# Nanobody mutants against a lasso peptide biosynthesis B2 protein

The target was the lasso peptide biosynthesis B2 protein from Bacteroides.

Target sequence: MRSNRKKVRYLYKFAQISFKEKMFLLEAVYFLLYFEAYLYFASFHSCIKKLQVRNTEMRDNVELLKTVKVAIRRGNKLAFWDNKCLVCSLAARRMLEKRGISSTLHLGVRYASAHEMEAHSWLTVGDFHVTPNTDNSFKEIHQL

Starting nanobody, numbered sequentially along the chain: EVQLVESGGGLVQAGGSLRLSCVASGIGFGMLQMAWYRQPPGNERDWVATIILDVIDYADSVKGRFTVSRDNAKNTLYLQMNSLEPEDTATYYCWDLNRKIWGQGTLVTVSS

A model of the two together, with the target as the first chain:
Amino acid sequence: MRSNRKKVRYLYKFAQISFKEKMFLLEAVYFLLYFEAYLYFASFHSCIKKLQVRNTEMRDNVELLKTVKVAIRRGNKLAFWDNKCLVCSLAARRMLEKRGISSTLHLGVRYASAHEMEAHSWLTVGDFHVTPNTDNSFKEIHQL
Amino acid sequence: EVQLVESGGGLVQAGGSLRLSCVASGIGFGMLQMAWYRQPPGNERDWVATIILDVIDYADSVKGRFTVSRDNAKNTLYLQMNSLEPEDTATYYCWDLNRKIWGQGTLVTVSS
């Protein structure tokens, strides 16, 4: 449960960031909402087919990667939904794909307790983590 | 509030088959990251299979005999169990890896 005071603080910070950052944030929020809804109604396979990049170019990628990373993190903090790692990774991947950048989606699992498995997904471009792999305790089971 | 309800358990002869269902109640937020576990009598819960998005993995003891599937439209996870052995006797549970909730369990008994 997130307090309304925290949401007001984040909206105030939104007003203070640059126009470019505002546009990236609005795009991030749109894709976070889009993929939350899409995964509910459609198959994951359909979703991934739409995210394949046919042409990969390395431009000033580091700044763009950082911009997307920050936008997704900010958008996720403005939302009240709980399902964050996969949706964040898919939204980030879509934003990068629109800009001609290929990324790798990682899926992993671990035991949070003696027999309670949990899942995590994270997105990379080369060595750069666009969405984080928290604490490296997840055993990778698949890449896309 | 989401609750998981397993069904389809029962008594079956060795070599037989059963299909278990796990239904998510409430407003459907897809069953994208799910697992099946089982608890044999007097033992701890053991992992059986995991389905994460379209990636499925099985415990070695059930590979080739058990099949996991999912129907997102019905918010239902299935476990098809074929070639059942007495060692498969257990209470079977579904687990939501994202919401971190267990189902109630359904008992499967495989007789000799």

Binding was never measured, and all structures and outcomes below were predicted by computation.

## The binder loops around target I141 and L107

The first mutant, D57L with R99K, was predicted to boost binding. In the binder's CDR2, D57 had made no lasting contact, whereas leucine rested against target I141, a suitable partner for a nonpolar side chain. Neither residue at CDR3 position 99 engaged the target. The leucine was the likelier cause, though it was not tested alone. Both swaps entered the parent sequence, the best design so far.

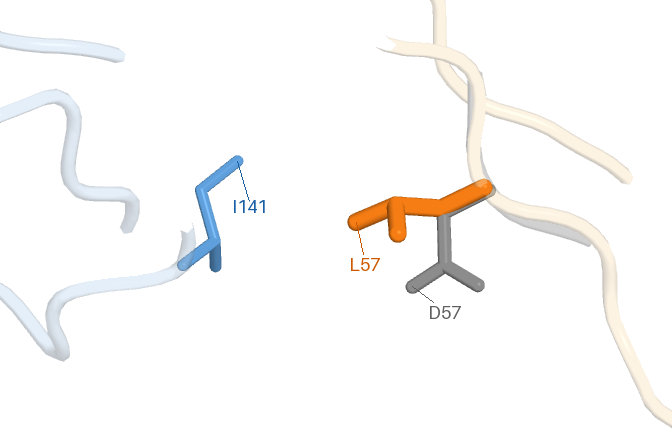
D57L beside target I141, with the old side chain gray, the new one orange and target residues blue. Throughout, dashed lines are the polar contacts of just the one model drawn; only those that persist from model to model count as bonds in the text.

Q33W in CDR1 with N98L in CDR3 underperformed in silico. Tryptophan added target H120 to the glutamine's contact with A119, and the previously unengaged position 98 reached target L86 and formed a backbone hydrogen bond to K84. However, the binder shifted, its F29 left target E36 and V87, and its Y37 lost a hydrogen bond to the target H115 backbone. These losses may have outweighed the gains.

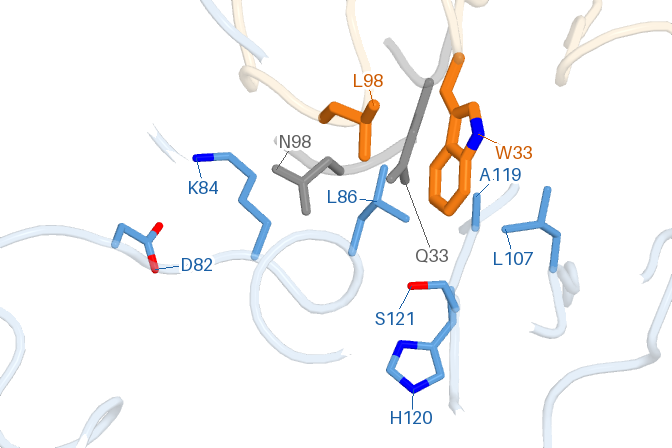
Q33W and N98L with target K84, L86, A119 and H120.

Combining Q33W, L53Y and N98L left predicted binding about unchanged, so the parent sequence stayed. In a shifted pose, binder W33 spread across target C85, L86, L107 and A119 to S121, while L98 met L86. CDR2 position 53 exchanged target F44, L86 and L107 for I48, L51, H142, L144 and a hydrogen bond to Q52. Binder F29 again lost E36 and V87, and gains and losses appeared to cancel.

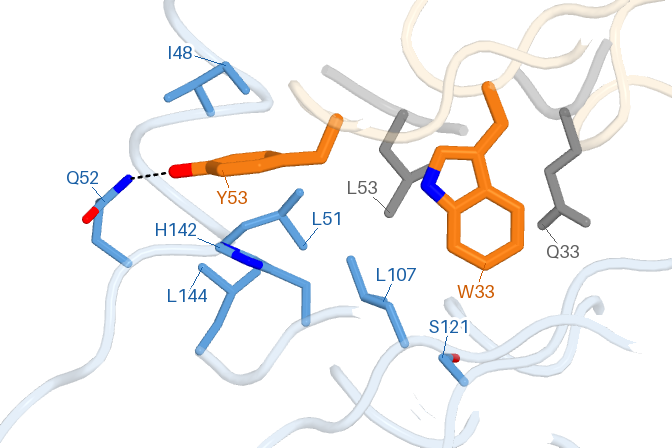
L53Y and Q33W with target I48, L51, Q52, L107, S121, H142 and L144.

The calculation disfavored F29N, L53M and L97R together. Polar asparagine gave up the phenylalanine's contacts with target E36, L39 and V87, and methionine traded the leucine's hydrophobic partners for target L144. Arginine hydrogen-bonded to the target A119 backbone but lost the packing along M117 to A119. The binder also moved, and reduced nonpolar contact plausibly explained the result.

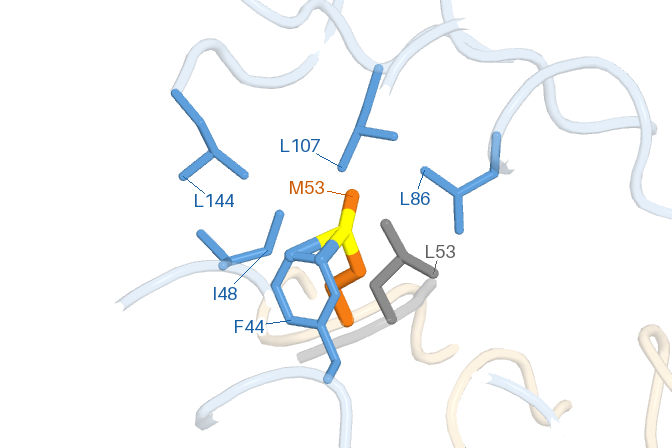
L53M with target F44, I48, L86, L107 and L144.

For Q33W with L53Y, the predicted effect was negative. Binder W33 contacted target C85, A119 and H120. Y53 kept target F44 and L107, added H142 and L144, and hydrogen-bonded to H45, but neither new ring reached L86. The earlier mutant that also carried N98L had matched the parent sequence, suggesting that L98 helped accommodate this aromatic pair.

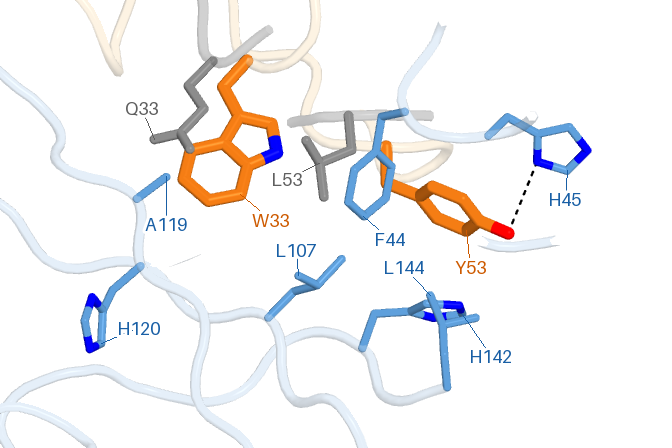
L53Y and Q33W with target F44, H45, L107, A119, H120, H142 and L144.

L53Y with N98L made essentially no difference in silico and was not retained. Tyrosine took over the leucine's contacts with target F44, L86 and L107, while L98 found no regular partner. Position 53 thus appeared to tolerate an aromatic ring in this setting.

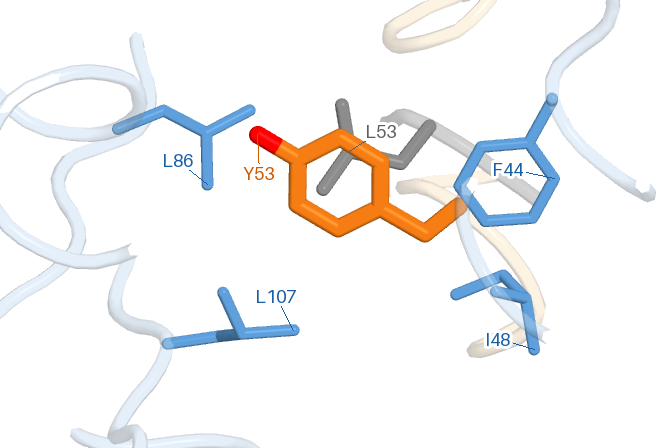
L53Y with target F44, I48, L86 and L107.

## CDR1 and CDR2 near target L39 to H45

The mutant carrying I27D, L32S and N98D was predicted to bind more weakly. In CDR1, binder I27 had leaned on target Y40 and L32 on target L39, and the polar replacements held neither contact. D98 formed a salt bridge with target K84, which apparently did not make up for the lost hydrophobic packing.

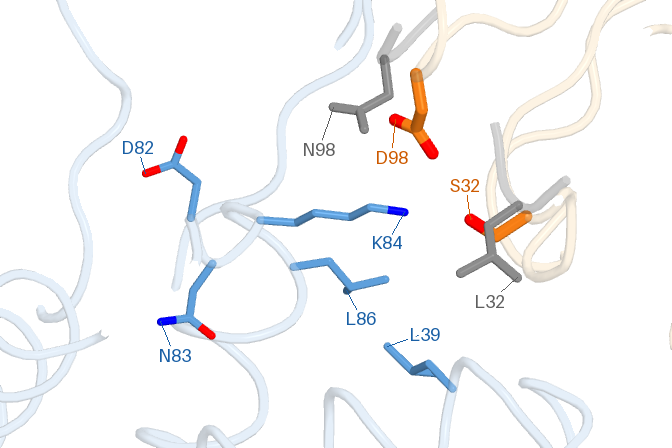
N98D and L32S with target L39, K84 and L86.

Together, L32K, D54Y and L97I were predicted to diminish binding severely. The swaps removed the leucines that contacted target L39 and M117 to A119, along with an aspartate that lay against target F44 and hydrogen-bonded to the H45 backbone. The mutant could not be placed reliably on the target, so its contacts offered no explanation. A charge at nonpolar position 32 was one possible cause.

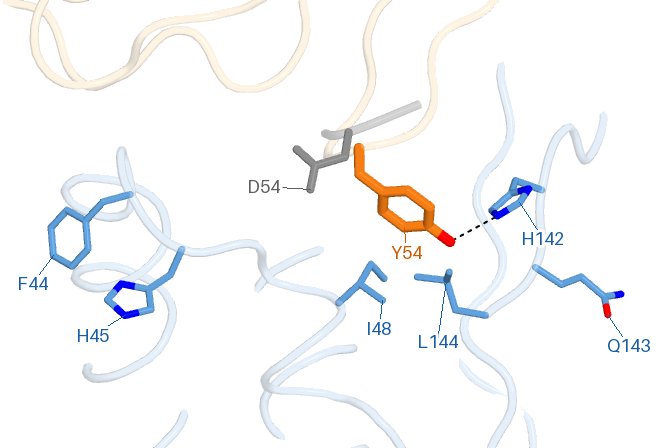
D54Y with target F44, H45, I48 and H142.

F29I, V55I and L97I made a mutant that underperformed in silico. Binder I29 only grazed target Y40, and I55 simply preserved the valine's contact with target H142. I97 kept target A119 but lost M117 and E118, and nearby binder W95 lost its hydrogen bond to the M117 backbone. All the replacements were hydrophobic, so shape probably mattered as well as polarity.

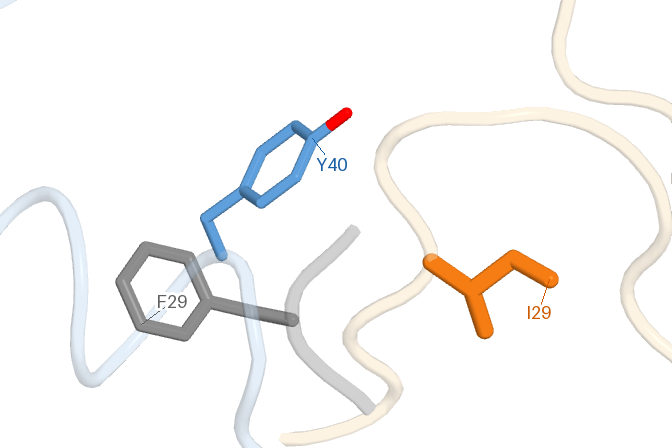
F29I near target Y40, with the old binder laid onto the new pose.

The predicted effect of L53H with D54S was negative. Histidine retained target F44 and L107 but lost L86, and serine lacked the aspartate's contacts with target F44 and H45. The more polar histidine may have suited this hydrophobic patch poorly, although the two swaps were not separated.

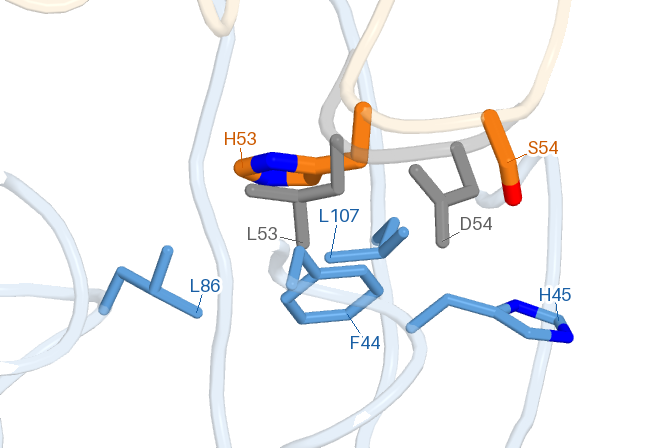
L53H and D54S with target F44, H45, L86 and L107.

## CDR1 and CDR3 facing target Y40 and M117 to S121

A mutant combining Q33W, L97Y and N98L outperformed the parent sequence in silico. The binder settled into a new position, with W33 covering target L86, L107 and A119 to S121, and L98 against L86. Y97 kept the leucine's contacts with target E118 and A119 and hydrogen-bonded to the M117 backbone, as did binder Y37. Binder L32 moved from target L39 to F44 and C47.

Because Q33W with N98L had underperformed, L97Y made the difference in this background, perhaps by anchoring the new pose to the target strand. All three swaps were carried forward.

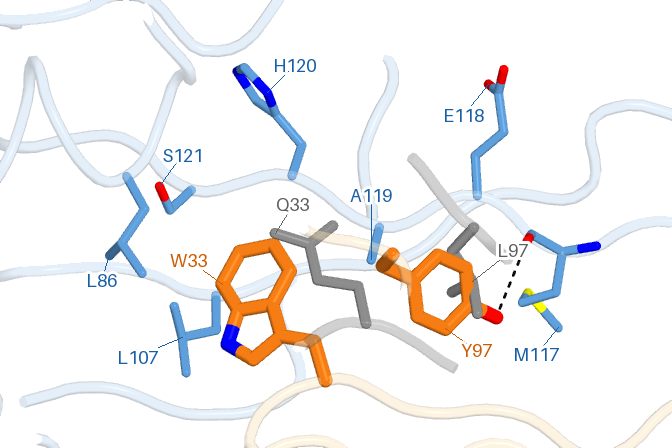
Q33W and L97Y with target L86, L107 and M117 to S121.

F29P with D54S was predicted to bind more tightly, and both swaps joined the parent sequence. By then, binder F29 contacted only target Y40, and D54 had no regular partner. Proline lightly touched target Y40, A42 and F44, while serine remained free. The contacts did not explain the gain, though proline may have stiffened CDR1 in a useful shape.

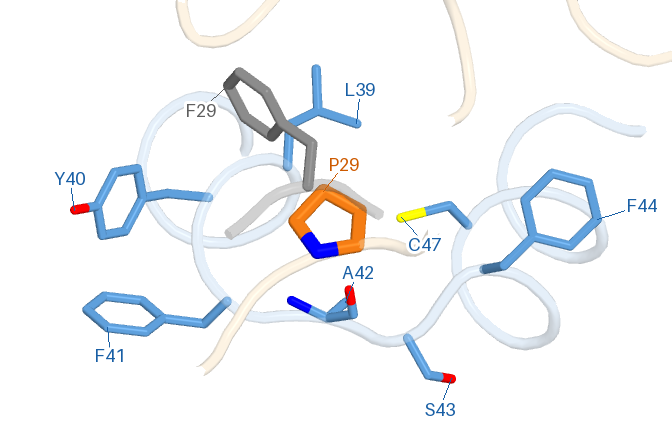
F29P with target Y40, A42 and F44.

P29F with L57R was disfavored by the calculation. The restored phenylalanine only skimmed target Y40 and A42 to F44. Arginine kept target I141 but lost V109, where binder L57 had contacted both. Either a looser CDR1 or a charge beside these nonpolar residues could have been responsible.

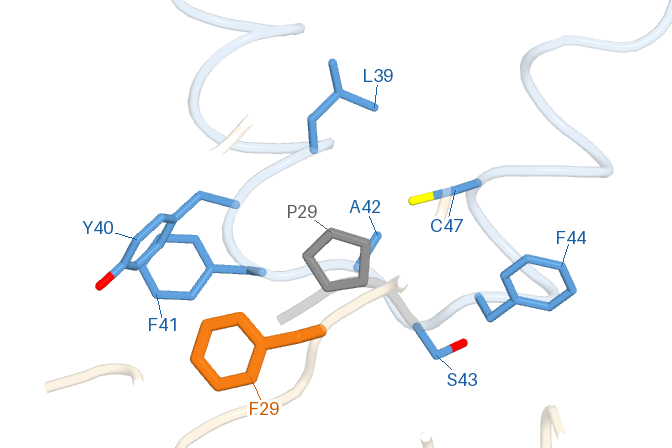
P29F with target Y40, A42, S43 and F44.

I27V with Y97L had a strongly negative predicted effect. Valine rested on target F41, which isoleucine had only brushed. Leucine at 97 kept target A119 but lost E118 and the hydrogen bond to the M117 backbone, and binder W33 left target L86. The pattern suggested that Y97 also supported the seating of W33.

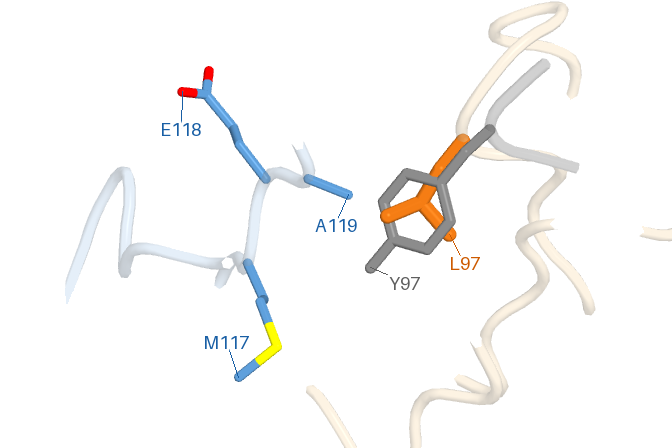
Y97L with target M117, E118 and A119.

The mutant with Y97H and K99S was predicted to bind much more weakly. Histidine likewise retained only target A119, and binder W33 again lost target L86. Serine, like the lysine before it, made only marginal contact with target K84. Although histidine can form hydrogen bonds, it may have been too short to replace tyrosine here.

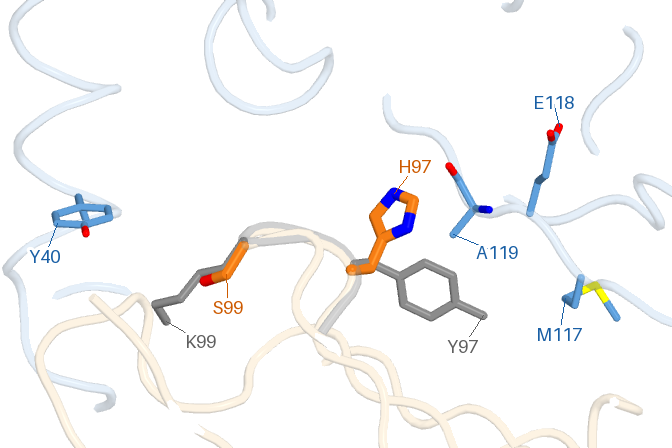
Y97H and K99S with target Y40, M117, E118 and A119.

## The CDRs across target F44, L107 and A119

L32Y, L53G and L57M together underperformed by a wide margin in silico. Binder Y32 kept target F44 and hydrogen-bonded to H142 but lost C47 and I48. Glycine, having no side chain, gave up target I48, L51 and L107, while methionine lost I141 and only brushed V109 and M117. Binder W33 also lost target C85, L86 and S121, so the hydrophobic center of the interface appeared to loosen as a whole.

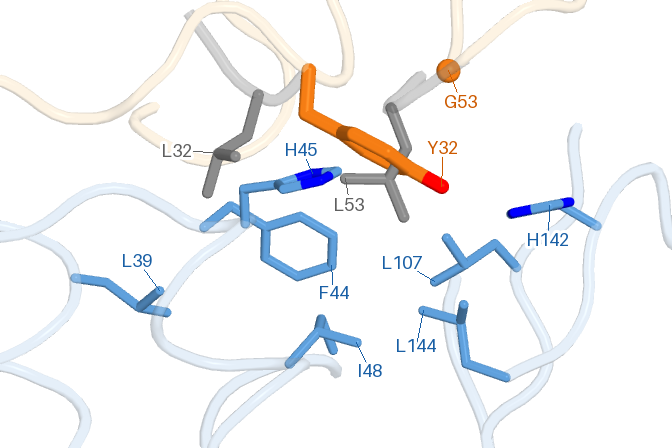
L32Y and L53G with target F44, I48, L107 and H142.

P29Y with Y97L was predicted to diminish binding. Like proline, tyrosine at 29 made only glancing contacts, here with target Y40 to A42. Leucine at 97 lost target E118 and the M117 hydrogen bond and scarcely reached A119, again consistent with a need for tyrosine on this strand.

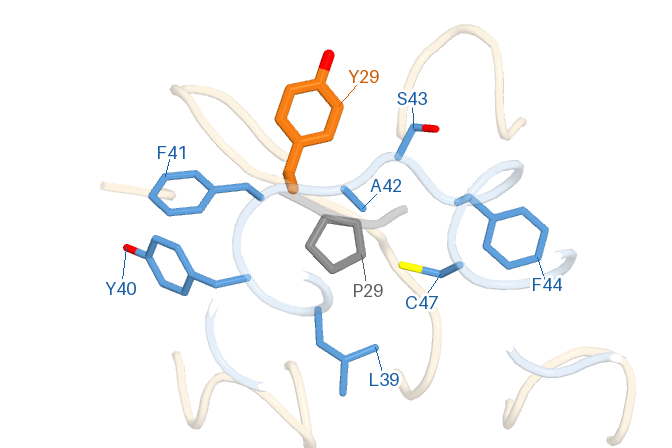
P29Y with target Y40, F41 and A42.

The calculation also disfavored P29A with Y97I. Neither new side chain held a contact, so the proline's light touches and the tyrosine's hold on target M117 to A119 were both gone. Binder W33 lost target C85 and binder I52 lost target L107, suggesting that the disturbance spread beyond the swapped positions.

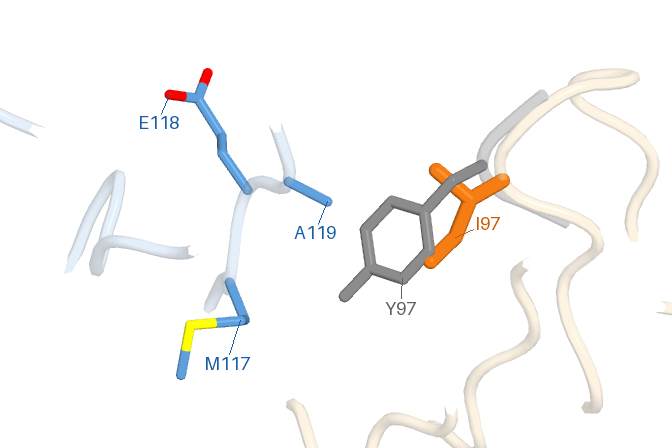
Y97I with target M117, E118 and A119.

## The interface as a whole

The best design carried F29P, Q33W, D54S, D57L, L97Y, N98L and R99K. It was predicted to bind far more tightly than the starting nanobody, with moderate confidence in the modelled interface.

Final sequence: EVQLVESGGGLVQAGGSLRLSCVASGIGPGMLWMAWYRQPPGNERDWVATIILSVILYADSVKGRFTVSRDNAKNTLYLQMNSLEPEDTATYYCWDYLKKIWGQGTLVTVSS

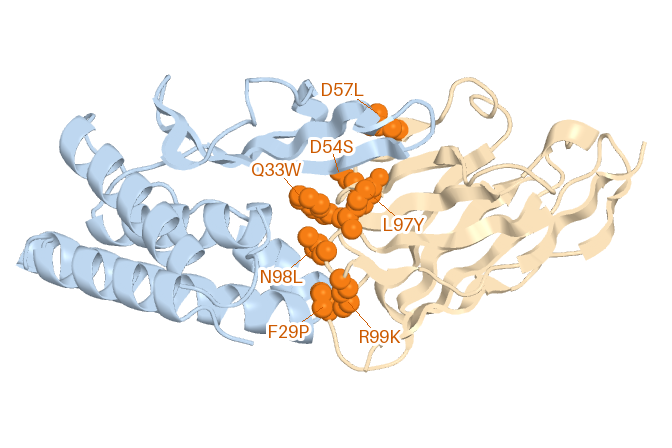
The final complex, with the target pale blue, the binder pale orange and side chains that differ from the start as orange spheres.

The predictions favored a broad hydrophobic surface with hydrogen bonds to the target backbone. Its center was binder W33, spanning target C85, L86, L107 and A119 to S121, with L98 against K84 and L86. That pair was favored only alongside Y97, which offered both a ring for target E118 and A119 and a hydrogen bond to M117. Binder framework residues Y37, D46 and W47 added hydrogen bonds at target H115 and M117.

Around this center, the calculation favored aliphatic side chains: binder L32 against target F44, C47 and I48, L53 against I48, L51 and L107, and L57 against V109 and I141. Binder I52 and V55 also covered I141. Proline at 29 and serine at 54 were favored as a pair despite making little contact.

The predictions argued against leucine, isoleucine or histidine at 97 once W33 was present, against charged or small polar residues at 32, glycine or histidine at 53, and arginine at 57. These swaps all came in combination, so their individual costs remained uncertain. Mutants that gained a salt bridge or hydrogen bond while giving up much of their nonpolar packing were disfavored.